A tryptophan lies among the helices and loops of this site on a HAD domain-containing protein from Hydrogenophaga sp., with histidines, phenylalanines and charged side chains nearby. The binder is a nanobody of 120 residues, and both chains are numbered sequentially.

Target: MSIDTTPAPELGPGQGLAPVVFLDFDGVTHPEVCTRDKLFTCLPLIEDVLRQHPRAEIVISSSWREHHPLSELRGFFAEDIAPRVVGCTPLAPEERARPGPAGVRHIECLTWLIVHRQDHPWIAIDDVPWLFNPGCPNLLLTHHRTGFTPANAAHLHSVLKRLSQ

Starting nanobody: EVQLAESGGGLVEPGGSLRLSCAASGRTISGLYMGWGRQAPGKQRELVATISFEGNTDYVDSVKGRFTISRDNAKNTVYLQMNSLKPEDTAVYYCNAEIPRRGGAGDTSWGQGTQVTVSS

Co-folded model of the target and the binder:
């Protein structure tokens, strides 16, 4: 378990559980193959949506979490969004990496949810569909060659609006 | 925070070779851009070779074909193989690490340097 996970805030009267956004980097925050100057160039679009949904929390699902501590991962985000990056998904154990139809990243997201934000609604943003169960309704699929687009932003906004009800 | 320690510098004749090492500590280099810069007397420091965390390399024209940067993430070490050395390569050589960041240059760290002197 990651010790860097921010505890869930207490709910106010009448509030539902805050949505969790599992966020990949390569093929999402920037095109999967890109020059250094293109890194994170799609992240502002994601951040603009998140500003409209201030209760939503961000959890890093990217392979970058294997090479960067949470403090560095937060540093990629705008100053007002960075504190909302509350953790990273765990690495799936080898035995659980091969469940039936569930992909590895899907397992990692669910494992994090069960431990840290049980019953919270969630969406994953990722460019690799086979890392999730086929037809997963919780996957917002980006295209690896573009990364996150304005059309994806409209989709994310719609999903977060629904999940926050 | 990453700490960088260079070694392998020395005195060498023109045409000779040296291999510089940069041992990193404090954190793994696996997610960092790594590089070598040099500063000759009276000159500004210049980056001469870089290697991305994915292994992509880049070199300034003056060292292309003569210098090779490599990384060994398991040993947390970066190397610079310098062949066909020339007197103009004389400088203090510094290891560089950069944390990626959007919107500009990432946070950088430099080592203390190792002297390379090429003279007959």
């Amino acid at each position: 378990m990651s010790i860097d996970t921010t505890p869930a805030p207490e709910l106010g009267p009448g509030q539902g559980l805050a949505p969790v956004v599992f966020l990949d980097f390569d093929g999402v925050t920037h095109p999967e193959v890109c020059t250094r100057d293109k890194l994170f160039t799609c992240l502002p679009l994601i951040e603009d949506v998140l500003r409209q949904h201030p209760r939503a929390e961000i959890v890093i699902s990217s392979s970058w979490r294997e090479h960067h501590p949470l403090s560095e991962l937060r540093g990629f985000f705008a100053e007002d969004i960075a504190p909302r990056v509350v953790g990273c998904t765990p690495l799936a154990p080898e035995e659980r990496a091969r469940p039936g139809p569930a992909g590895v990243r899907h397992i990692e997201c669910l494992t994090w949810l069960i431990v840290h934000r049980q019953d919270h609604p969630w969406i994953a943003i990722d460019d690799v569909p086979w890392l999730f169960n086929p037809g997963c309704p919780n996957l917002l699929l980006t295209h690896h060659r573009t990364g996150f687009t304005p059309a994806n932003a409209a989709h994310l906004h719609s999903v977060l609006k629904r999940l926050s009800q | 925070e990453v700490q960088l320690a260079e070694s392998g510098g020395g005195l060498v004749e023109p045409g000779g070779s040296l291999r510089l090492s940069c041992a990193a500590s404090g954190r793994t280099i696996s997610g960092l851009y790594m590089g070598w810069g040099r500063q000759a007397p009276g000159k500004q420091r210049e980056l001469v070779a870089t290697i991305s965390f994915e292994g992509n390399t880049d070199y300034v024209d003056s060292v292309k074909g003569r210098f090779t940067i490599s990384r060994d993430n398991a040993k947390n070490t970066v190397y610079l193989q310098m062949n066909s050395l020339k007197p103009e390569d004389t400088a203090v050589y510094y290891c560089n690490a950069e944390i990626p960041r959007r919107g500009g240059a990432g946070d950088t760290s430099w080592g203390q340097g190792t002297q390379v002197t090429v003279s007959s």

All structures and binding outcomes here are computed, and none has been measured. Each candidate adds mutations to the best nanobody so far, called the template.

## Candidate 1

S30E, Y33F and D107Y come together. In CDR1, S30 hydrogen-bonds to target H67 and Y33 rests against target R36, while D107 in CDR3 has no stable partner. As a result, predicted affinity is lost. F33 adds target L39 and Y107 finds nothing. E30 still touches H67 but without the hydrogen bond, a possible cost.

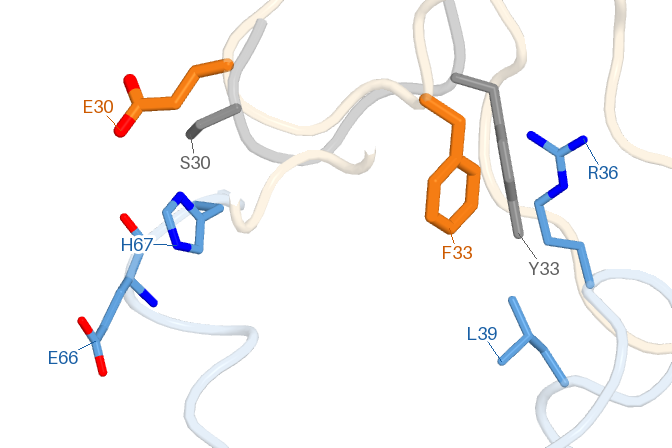
Y33F and S30E near target R36, L39 and H67, with old side chains gray, new ones orange and target residues blue. In every panel, a dashed line is a polar contact in that particular model; the text goes by what most predictions agree on, which may be fewer bonds.

## Candidate 2

F53Y alters a CDR2 ring lying on target W64, and R101K a residue that grazes target G75 and F76. R102I replaces an arginine that lies against target F40 and L43, forms a salt bridge with E47 and hydrogen-bonds to the F76 backbone. Interaction is expected to be strongly disfavoured. No reliable arrangement emerges, perhaps because isoleucine cannot make either polar bond.

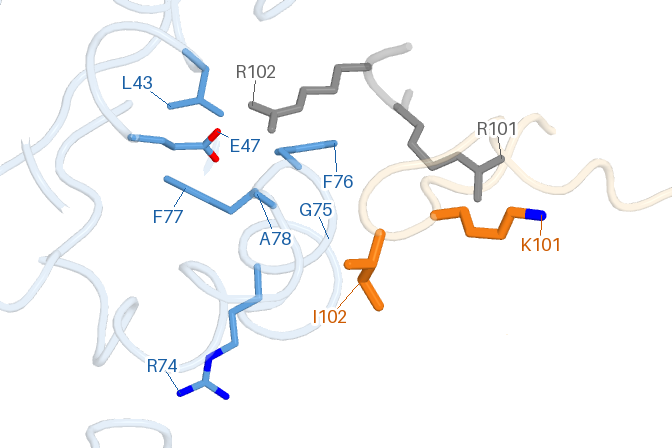
R102I and R101K overlaid on the template pose, near target L43, E47 and F76.

## Candidate 3

R27Q removes a CDR1 arginine bonded to target E72 and the H67 backbone. S30R and F53M change the partners of target H67 and W64. Modelled binding deteriorates sharply, leaving the nanobody's position uncertain. Losing the salt bridge or the aromatic ring could each be responsible.

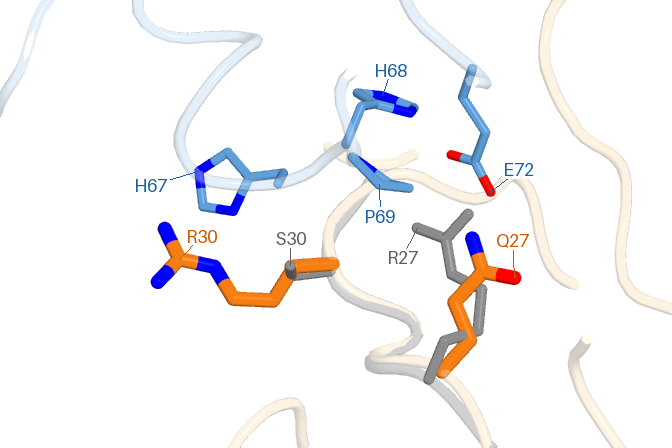
R27Q and S30R overlaid on the template pose, near target H67 and E72.

## Candidate 4

R27T and R102V remove the arginines paired with target E72 and E47, and P100L replaces a CDR3 proline nestled against target W64 and H68. The complex is predicted to form far less readily, with no dependable geometry. Neither salt bridge can survive, and leucine may also loosen the loop.

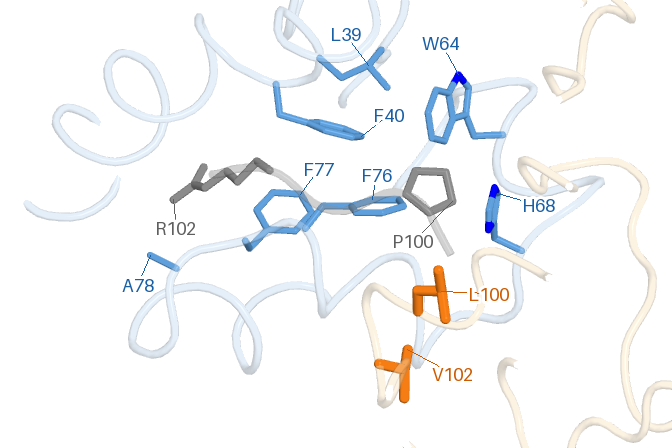
R102V and P100L overlaid on the template pose, near target F40, W64 and F76.

## Candidate 5

Y33G strips the ring from beside target R36, and R102V shortens the side chain that reaches target E47. This variant is computed to perform far worse than the template. It cannot be placed with confidence, plausibly because both replacements are too small for the old contacts.

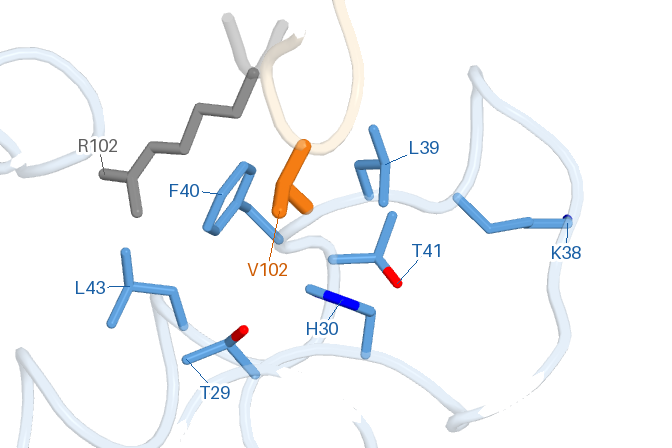
R102V overlaid on the template pose, near target L39, F40 and L43.

## Candidate 6

Y33F and E98W change two neighbours of target R36: the tyrosine against it and the CDR3 glutamate that pairs with its charge. Predicted affinity falls. Both new rings touch R36 and L39, and F33 also reaches W64, but contacts shift elsewhere and binder R27 loses its bond to the target H67 backbone. The added packing apparently does not repay the lost polar bonds.

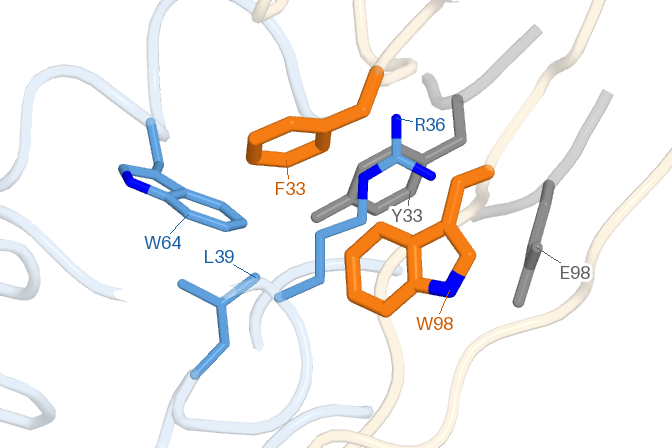
Y33F and E98W beside target R36, L39 and W64.

## Candidate 7

Y33I and E98Y replace the same two partners of target R36. Under this variant, the modelled interaction is heavily disfavoured, and no clear binding mode appears. Giving up both the flat ring and the countercharge probably leaves R36 poorly matched.

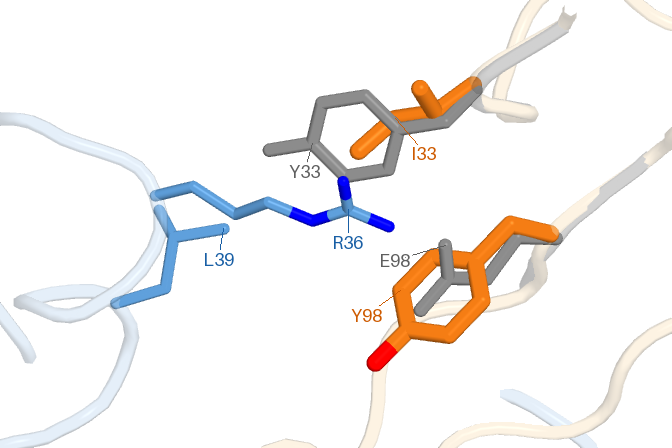
E98Y and Y33I overlaid on the template pose, near target R36 and L39.

## Candidate 8

S30E and Y33F, at the contacts with target H67 and R36, are joined by I99R, which replaces a CDR3 isoleucine lying against target E72. Predicted binding improves greatly, and this becomes the template.

E30 keeps the hydrogen bond to H67, and F33 touches both R36 and L39. Binder F53 extends onto target H67 and H68, although R27 loses its backbone bond and P100 leaves H68. Candidate 1 shares both CDR1 mutations, so the difference lies in having I99R, omitting D107Y, or both. R99 has no lasting partner, so its contacts do not explain the gain.

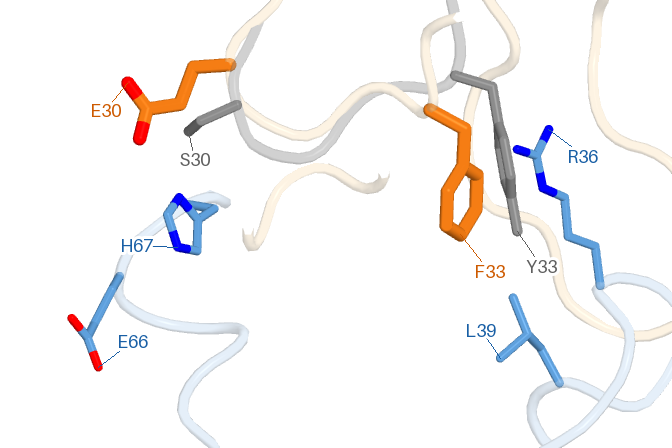
S30E and Y33F beside target R36, L39 and H67.

## Candidate 9

G104R and A105R enlarge two CDR3 residues. G104 only brushes target R36 and D37, and A105 has no regular contact. With these mutations the complex is expected to form more readily, and both are carried forward. The R104 backbone hydrogen-bonds to that of D37, while R105 lies along R36 and D37. These additions seem to outweigh placing a positive charge near R36.

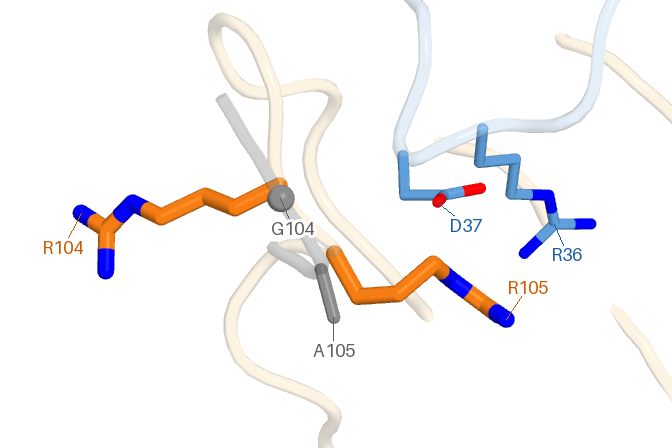
A105R and G104R beside target R36 and D37.

## Candidate 10

E54S replaces a CDR2 glutamate that hydrogen-bonds to target S63 but sits near the like-charged D26. G103R replaces a CDR3 glycine whose backbone bonds to that of target L39. The variant is predicted to perform far worse than the template. Neither new residue holds a contact, and binder R104 and R105 lose their hold on target D37 and R36, respectively. Glycine may permit the loop shape these contacts need, though the lost S63 bond could also matter.

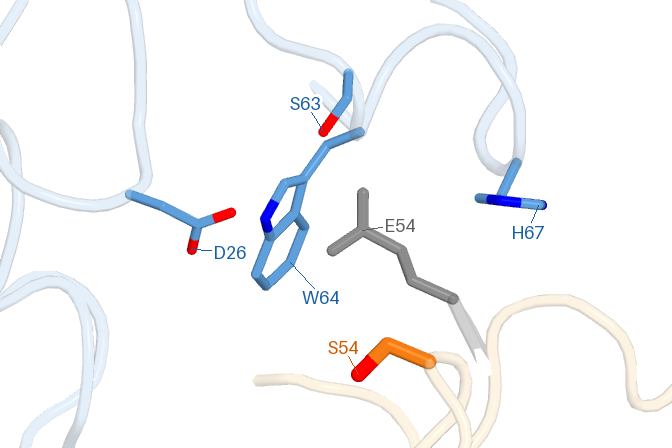
E54S near target D26, S63 and W64.

## Candidate 11

E30T changes the hydrogen-bond partner of target H67. R102W replaces the arginine that now lies against target F40 and P44, still bonded to E47 and the F76 backbone. Much of the computed affinity is lost, and the docking is unresolved. Tryptophan offers bulk but no charge for E47, which may be the problem.

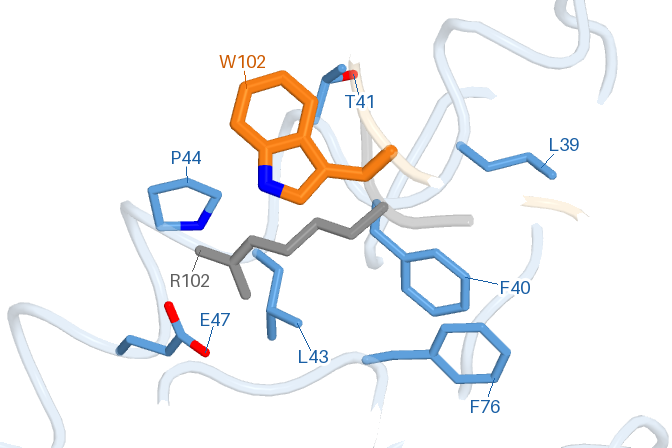
R102W overlaid on the template pose, near target F40, P44 and E47.

## Candidate 12

P100I replaces the proline now set against target W64 and F76, and R102S cuts back the partner of target E47. Interaction is predicted to be strongly disfavoured, with no trustworthy placement. CDR3 probably suffers from losing proline's rigidity, arginine's reach, or both.

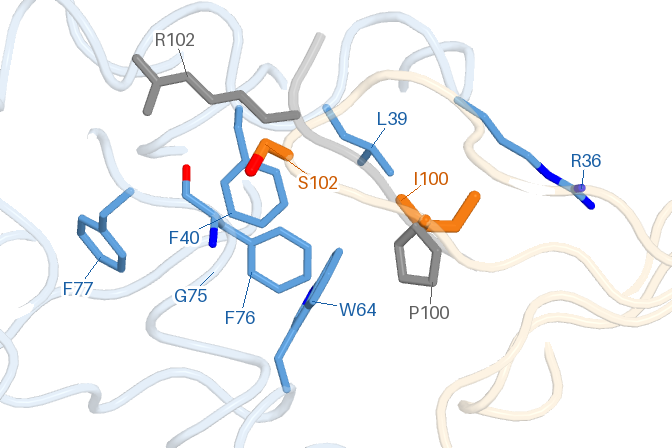
R102S and P100I overlaid on the template pose, near target F40, W64 and F76.

## Candidate 13

E30L and G31I change adjacent CDR1 residues: E30 hydrogen-bonds to target H67, and the G31 backbone to target H68. Expected binding deteriorates severely, and the model settles on no firm orientation. Leucine's side chain cannot hydrogen-bond, and isoleucine may crowd the backbone's approach.

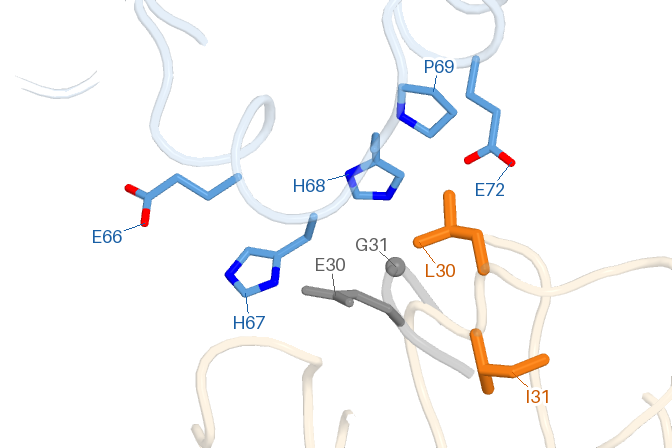
E30L and G31I overlaid on the template pose, near target H67 and H68.

## Candidate 14

F53G removes the ring spanning target W64, H67 and H68, while R102K keeps a positive charge at the position facing target E47. The modelled complex forms far less readily, and its geometry is doubtful. The missing ring could suffice, so whether lysine can stand in for arginine remains open.

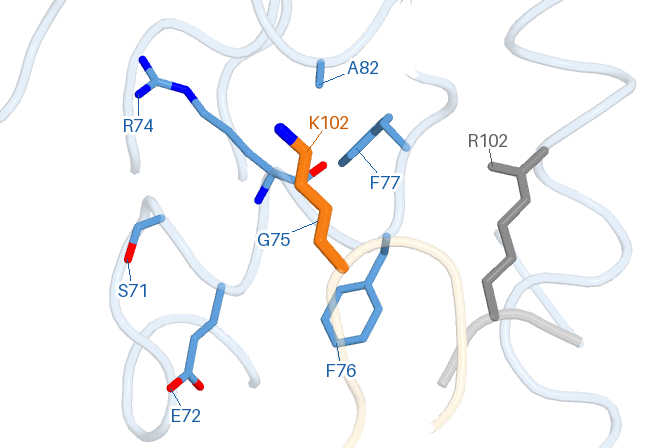
R102K overlaid on the template pose, near target G75, F76 and F77.

## Candidate 15

F33Y restores the original tyrosine at the contact with target R36 and L39, and R102I replaces the partner of target E47. The variant is computed to perform far worse than the template, with no credible fit. Since the starting nanobody accommodates tyrosine, R102I is the likelier cause.

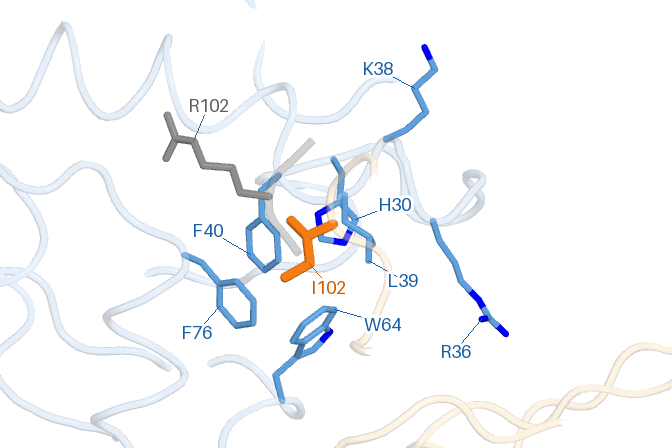
R102I overlaid on the template pose, near target L39, F40 and F76.

## Candidate 16

G31N alters the glycine bonded to target H68, F33L the ring against target R36 and L39, and R102I the arginine paired with target E47. Predicted affinity drops steeply, and no well-defined complex results. The lost salt bridge is again a suspect, though the CDR1 changes may contribute.

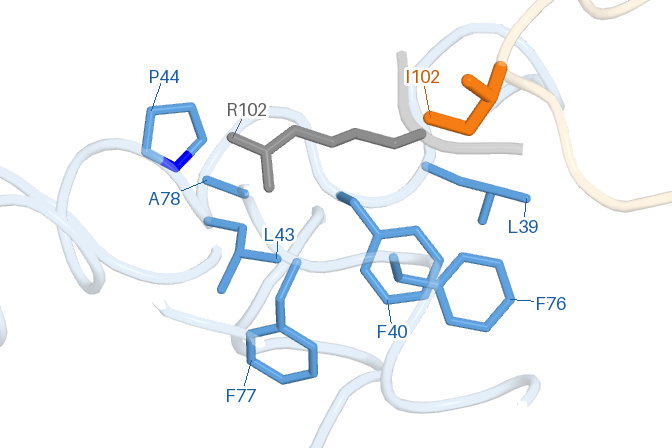
R102I overlaid on the template pose, near target F40, P44 and F76.

## The resulting nanobody and its site

Candidate 9, carrying S30E, Y33F, I99R, G104R and A105R, is the best overall. It is predicted to bind far better than the starting nanobody, through a confidently modelled interface.

Final nanobody: EVQLAESGGGLVEPGGSLRLSCAASGRTIEGLFMGWGRQAPGKQRELVATISFEGNTDYVDSVKGRFTISRDNAKNTVYLQMNSLKPEDTAVYYCNAERPRRGRRGDTSWGQGTQVTVSS

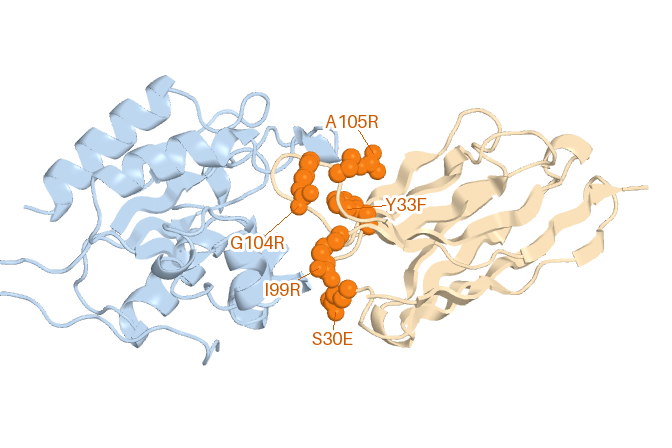
The whole final complex, with the target pale blue, the binder pale orange and side chains that differ from the start as orange spheres.

The predictions favour charged partners around a hydrophobic patch. Binder R102 pairs with target E47 while lying against F40 and P44 and bonding to the F76 backbone. Every candidate that replaces it fares far worse, although none changes it alone. Binder E98 and R27 similarly answer target R36 and E72.

For packing, the models favour aromatic rings at binder positions 33 and 53, against target R36 and L39 and against W64, H67 and H68, respectively, with proline at 100 against W64 and F76. Glutamates at 30 and 54 hydrogen-bond to target H67 and S63, and glycines at 31 and 103 bond through their backbones to target H68 and L39. Arginines at 104 and 105 extend the interface to target D37, and arginine at 99 accompanies the large gain without a steady contact.

The predictions argue against trading salt bridges for hydrophobic bulk, shrinking the rings, or enlarging the glycines at 31 and 103, though each warning rests on mutations made in combination.